# Designing a minibinder against an anti-sigma factor antagonist

Our target is the anti-sigma factor antagonist from Anaerotignum: MELKFLKRNRTLIIKIDGEIDHHTCEVLRGETDRAFEKMGGKNIIFRMGGVSFMDSSGIGAIIGRYKNIQRLGGRIAVAEANERVEQIFRLSAMQSLIPSFPNIDLALEYVEGGKN

Our starting binder is: MITFEEAKKELANASKEELDKKIEEVQELMGERLKFLVETDPDFDEEKAKEFASDFQKIVLEAIKEKLKQ

The predicted pose of the binder on its target:
């Protein structure tokens, strides 16, 4: 699993490549929290186009970040999720909590405060 | 909003033909429950969210498996 971080305006964009499972979730948790603390911001976008697998540990880690961002009055979105990730989101009932967008520009529009 | 036991019952009672629609309905109602827990319960932490996702996945997958036996 690889992570890349980019900040745009008040949003931390986190590009995830590889598998999100029991072992890699600790890295996802730690690196995301550290990047958010260092780079600042209010919102998070998870770019998931390169995610090949995700289990319930991954769902838990994402929801944990959601709770933290929600306390700060920010928003979270997912961008570029593939078919596998979309199925996992549905099977985990995640779609009511964290919206998914086909590209980063739409996700940015949502988290930065635009109503479409 | 729906409980795990209600979700299990709804899917068990669905016919083979209506199962996909019933799954979508249950997923939406369960999503409302998840959102409520995440936003209002300070004790609903990351580990509970993992368990929630795992338990709901099992309910949906078991319902599909049961209908395939018929």
């Amino acid at each position: 699993m690889e992570l890349k971080f980019l900040k745009r305006n008040r949003t931390l964009i986190i590009k995830i490549d590889g598998e999100i499972d029991h072992h890699t979730c600790e890295v996802l948790r730690g690196e995301t929290d550290r990047a958010f603390e260092k780079m600042g911001g209010k919102n998070i976008i998870f770019r998931m186009g390169g995610v090949s697998f995700m289990d319930s540990s991954g769902i838990g880690a994402i929801i944990g970040r959601y709770k933290n961002i929600q306390r700060l009055g920010g928003r979270i979105a997912v961008a570029e999720a593939n078919e596998r990730v979309e199925q996992i989101f549905r099977l985990s009932a995640m779609q009511s909590l964290i919206p998914s967008f086909p590209n980063i520009d739409l996700a940015l529009e949502y988290v930065e405060g635009g109503k479409n | 909003m729906i409980t795990f036991e209600e979700a299990k019952k709804e899917l068990a009672n669905a016919s083979k033909e209506e199962l996909d629609k019933k799954i979508e309905e249950v997923q939406e109602l369960m999503g409302e429950r998840l959102k409520f827990l995440v936003e209002t319960d300070p004790d609903f932490d990351e580990e509970k969210a993992k368990e929630f996702a795992s338990d709901f996945q099992k309910i949906v997958l078991e319902a599909i498996k049961e209908k395939l036996k018929q």

Every structure here, and every verdict on whether a mutation helps, harms or leaves binding alone, is computed rather than measured.

## 1. Positions 32 and 44

We begin with E to K at position 32 and F to W at position 44, and this candidate is predicted to bind far worse. Position 32 only grazes target S96 either way. The tryptophan, in the binder's loop, loses the backbone hydrogen bond to target K67, while binder L34 trades target I63 and M94 for L97. Perhaps the larger ring unsettles the loop. We keep the starting design.

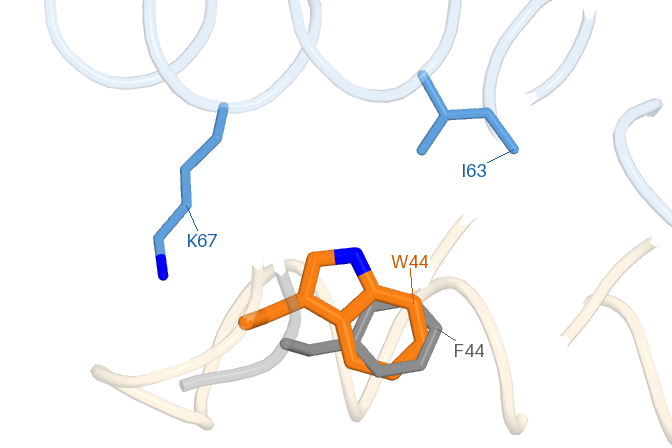
F to W at position 44, with the old side chain gray, the new one orange, and target I63 and K67 blue. Each close-up shows one of several predicted models, with close polar atoms joined by dashes; a bond that most other predictions lack is treated as absent in the text.

## 2. Positions 53 and 56

In helix 3, take A to S at position 53 and F to H at position 56. The modelled interaction gets much weaker, so neither stays. Serine keeps alanine's contacts, but histidine exchanges packing against target L91 and S92 for a hydrogen bond to the L91 backbone. Both mutations add polarity where the target seems to prefer hydrocarbon.

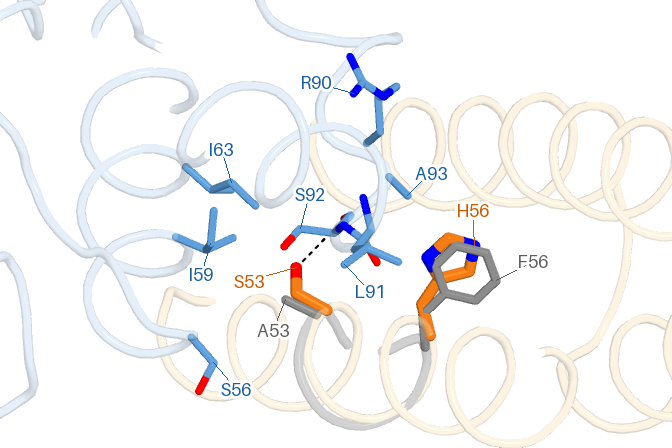
A to S at position 53 and F to H at position 56, near target I59, L91, S92 and A93.

## 3. Position 27

Now try Q to I at position 27, in helix 2. This is predicted to stabilize the complex. Isoleucine gives up a hydrogen bond to the backbone of target R90 but still rests against that residue, plausibly suiting its hydrocarbon stem. Among other shifts, binder G31 gains a backbone hydrogen bond to target S96. This becomes the best design so far.

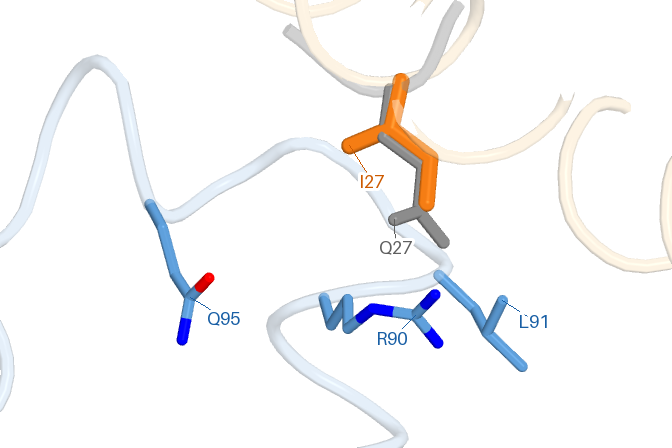
Q to I at position 27, beside target R90, L91 and Q95.

## 4. Positions 34 and 46

With L to K at position 34 and E to D at position 46, we expect a much weaker binder, and we discard it. Its placement is too uncertain to read new contacts. Previously, binder L34 met target I63 and L97, and binder E46 formed salt bridges with target R29 and R65. A charge among those hydrophobic residues is a plausible cause, though the lysine is not tested alone.

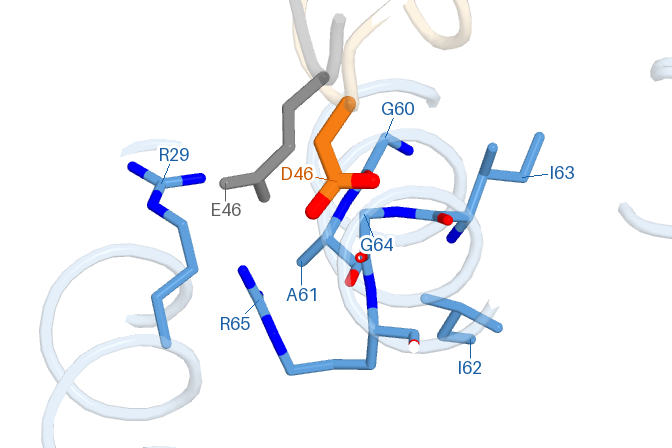
E to D at position 46, laid onto the earlier design's pose, near target R29 and R65.

## 5. Positions 35 and 56

Next come K to T at position 35 and F to W at position 56, which are predicted to destabilize the complex greatly. Threonine keeps target L97 and adds a hydrogen bond to S96. Tryptophan bonds to the backbone of target L91 but loses packing against L91 and A93. The ring may be too bulky, and we drop the pair.

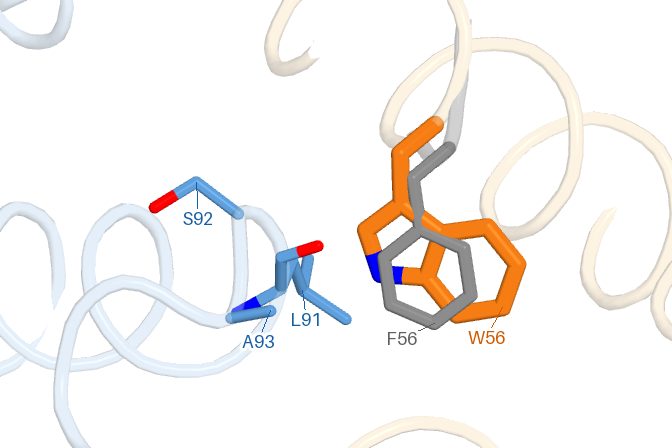
F to W at position 56, with target L91, S92 and A93.

## 6. Positions 27 and 57

What about I to R at position 27 with Q to I at position 57? The candidate is predicted to bind worse, so I27 stays. The new arginine sits close to target R90, where the like charges probably repel, and binder G31 loses its hydrogen bond. Binder I57 lies against target L91 and S92, but we cannot separate its effect.

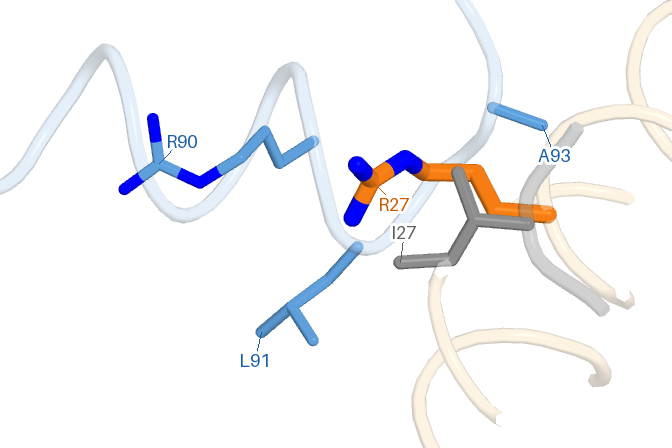
I to R at position 27, near target R90, L91 and A93.

## 7. Positions 24 and 32

Along helix 2, E to Q at position 24 and E to D at position 32 leave the modelled interaction about the same. A salt bridge from position 24 to target R90 becomes a hydrogen bond, and position 32 still only brushes target S96. That salt bridge appears dispensable, but the best design so far stands.

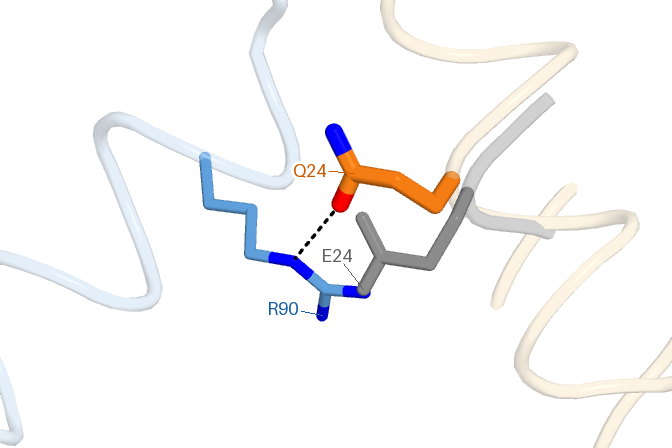
E to Q at position 24, beside target R90.

## 8. Positions 24 and 35

Here we have E to N at position 24 and K to R at position 35. Predicted binding is essentially unchanged. Asparagine also replaces the salt bridge to target R90 with a hydrogen bond. Arginine keeps target L97 and bonds to the S96 backbone, while binder E39 loses its bond to target Y66. These exchanges may cancel, and neither mutation is kept.

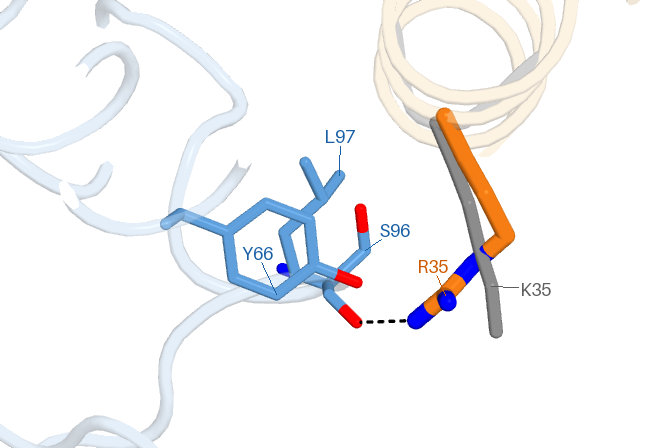
K to R at position 35, with target Y66, S96 and L97.

## 9. Positions 46 and 49

Back in helix 3, E to A at position 46 and A to F at position 49 are expected to give a far weaker binder. No reliable arrangement emerges, so we reason from the old contacts. Alanine cannot form salt bridges with target R29 and R65, and phenylalanine may not fit where binder A49 meets target I63. We keep neither.

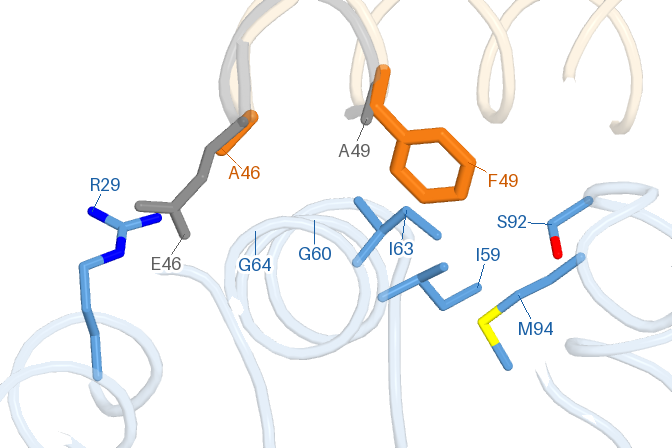
E to A at position 46 and A to F at position 49, near target R29, G60 and I63.

## 10. Positions 34 and 53

Suppose we combine L to V at position 34 with A to L at position 53. The modelled interaction gets far weaker, with no trustworthy placement of the binder. Valine may fall short of target I63 and L97, while leucine may crowd target I59 and S92. We set this candidate aside.

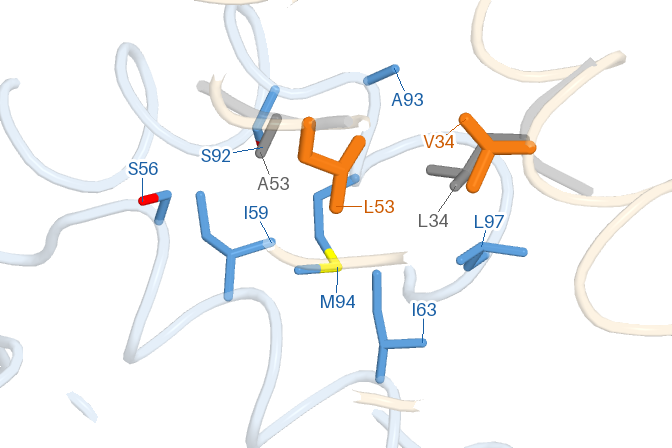
L to V at position 34 and A to L at position 53, among target I59, I63, S92 and L97.

## 11. Positions 27 and 56

This candidate carries I to Q at position 27 and F to W at position 56, and is predicted to bind much worse. Glutamine recovers its bond to the target R90 backbone but undoes an earlier gain. Tryptophan again loses packing with target L91 and A93, adding to the suspicion that it fits poorly. Both are dropped.

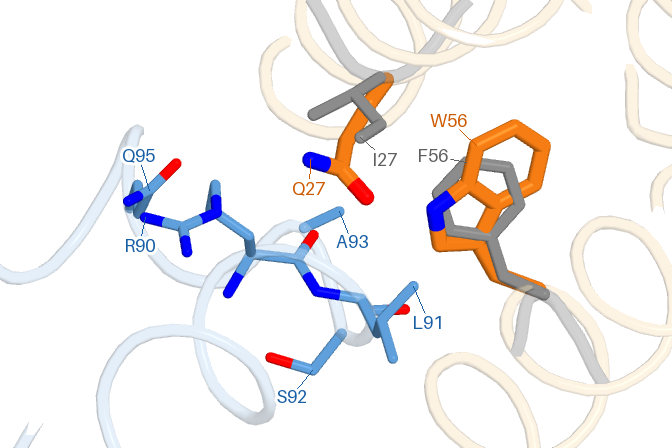
I to Q at position 27 and F to W at position 56, with target R90, L91, S92 and A93.

## 12. Position 50

Consider K to A at position 50, in helix 3. Predicted binding holds about level. Lysine leans on target S56 and S57, whereas alanine hardly reaches them, so those contacts seem to contribute little. The best design so far retains K50.

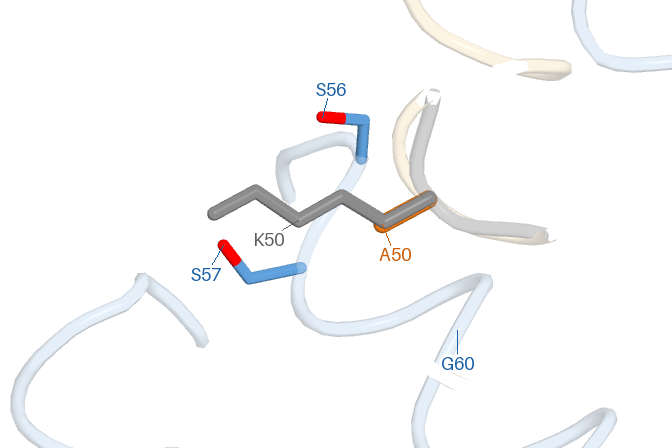
K to A at position 50, near target S56, S57 and G60.

## 13. Positions 31 and 46

Together, G to H at position 31 and E to Y at position 46 are predicted to destabilize the complex severely. The new contacts cannot be modelled reliably. Histidine may obstruct the approach of the helix 2 backbone to target S96, and tyrosine removes the negative charge facing target R29 and R65. Neither goes forward.

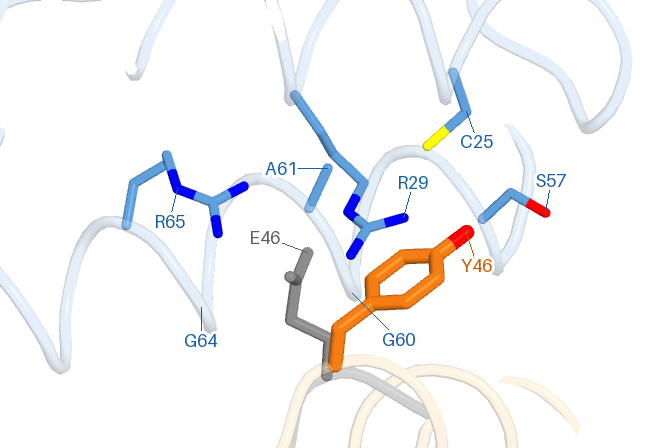
E to Y at position 46, with target R29, G60, G64 and R65.

## 14. Positions 38 and 44

We turn to V to W at position 38 and F to Y at position 44. We expect a much weaker binder and leave both behind. Tryptophan still meets target I63, Y66, K67 and L97, and tyrosine keeps the backbone bond to K67. Binder M30 and E39 lose contacts, which could reflect crowding, but the contacts do not really explain so large a drop.

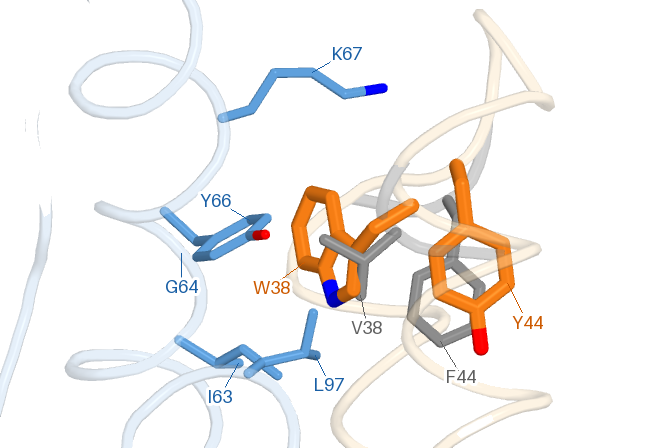
V to W at position 38 and F to Y at position 44, beside target I63, Y66, K67 and L97.

## 15. Positions 46 and 56

With E to D at position 46 and F to L at position 56, the modelled interaction gets stronger. The shorter aspartate still pairs with target R29 and R65, which points suspicion at the lysine in candidate 4. Leucine preserves packing against target L91 and S92, and binder I27 now also reaches target L91 and A93. Smaller side chains may let the helices settle more snugly, though neither mutation earns the credit alone. Both enter the best design so far.

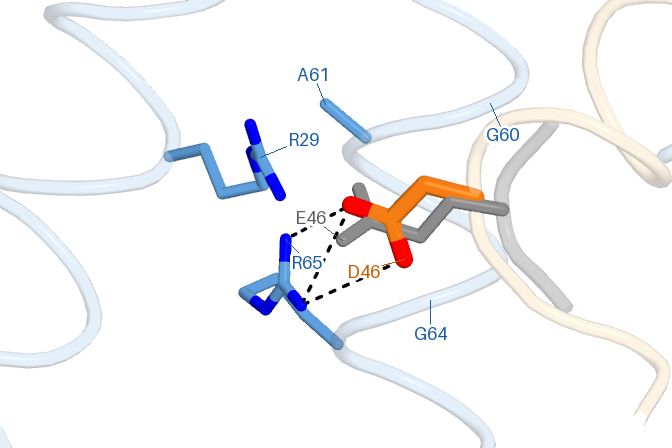
E to D at position 46, near target R29, G60 and R65.

## 16. Positions 42 and 57

Now take P to E at position 42 and Q to M at position 57. This candidate is predicted to bind better. Position 42, in the loop, only skims target K67 before and after. Methionine loses glutamine's hydrogen bond to target S92 but spreads across S56, I88, L91 and S92. That flexible, nonpolar reach is the likelier explanation, although it is not isolated. We carry both forward.

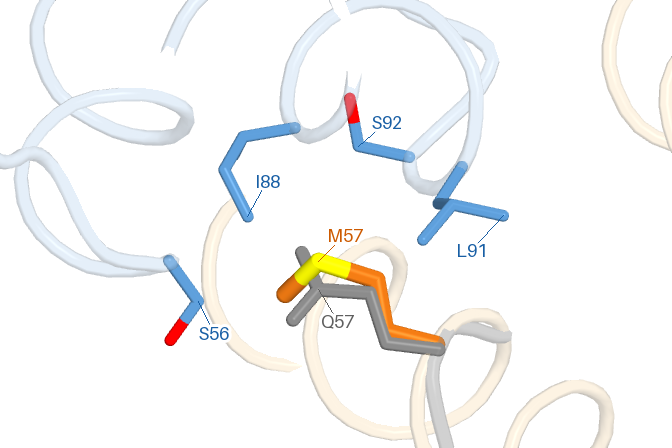
Q to M at position 57, with target S56, I88, L91 and S92.

## 17. Positions 23 and 38

In helix 2, I to F at position 23 and V to L at position 38 are predicted to destabilize the complex substantially. Phenylalanine gains packing with target R90 and L91, and leucine adds target I63 and L97. Yet binder I27 loses target R90, and binder L34 loses target I63 and A93. The larger residues may displace useful neighbours, and we keep neither.

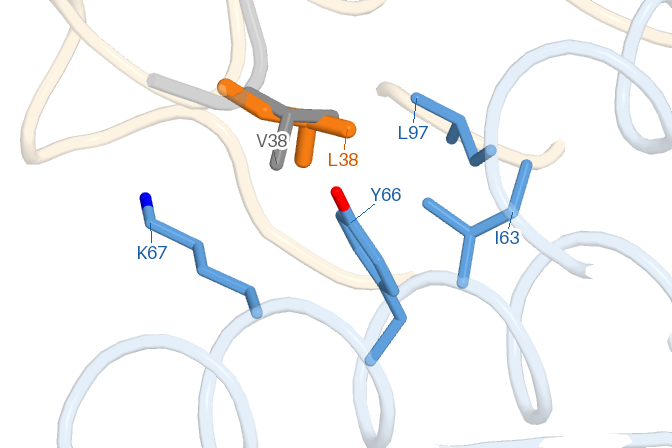
V to L at position 38, near target I63, Y66, K67 and L97.

## What this target wants

The overall best is candidate 16, predicted to bind far better than the start, with I27, E42, D46, L56 and M57 as its new residues: MITFEEAKKELANASKEELDKKIEEVIELMGERLKFLVETDEDFDDEKAKEFASDLMKIVLEAIKEKLKQ

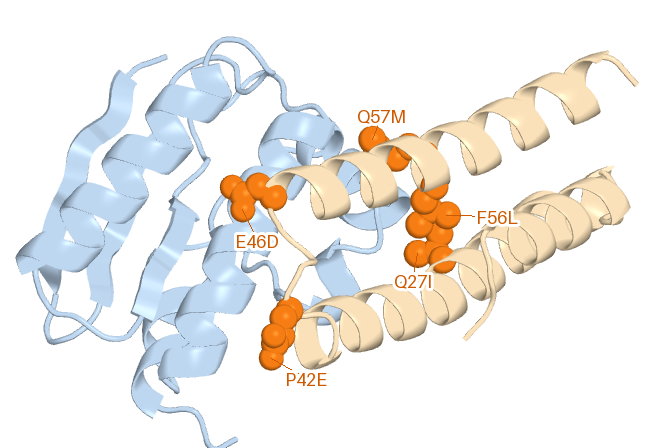
The final complex, with the target pale blue, the binder pale orange and side chains that differ from the start as orange spheres.

The predictions favor nonpolar, nonaromatic side chains at binder positions 27, 56 and 57, covering the target's surface from I88 to A93. They favor an acid at position 46, facing target R29 and R65. Around target I63, Y66 and L97, they support keeping binder L34 and V38, with the loop backbone bonded to target K67. Binder G31, A49 and A53 seem best left small, although that evidence comes from paired mutations. Positions 24 and 50 look more forgiving.

As for what to avoid, the predictions argue against positive charge at 27 or 34, losing the acid at 46, histidine or tryptophan at 56, and extra bulk at 38 or 44. On this surface, a new contact seems worth little if it costs the neighbouring residues their fit.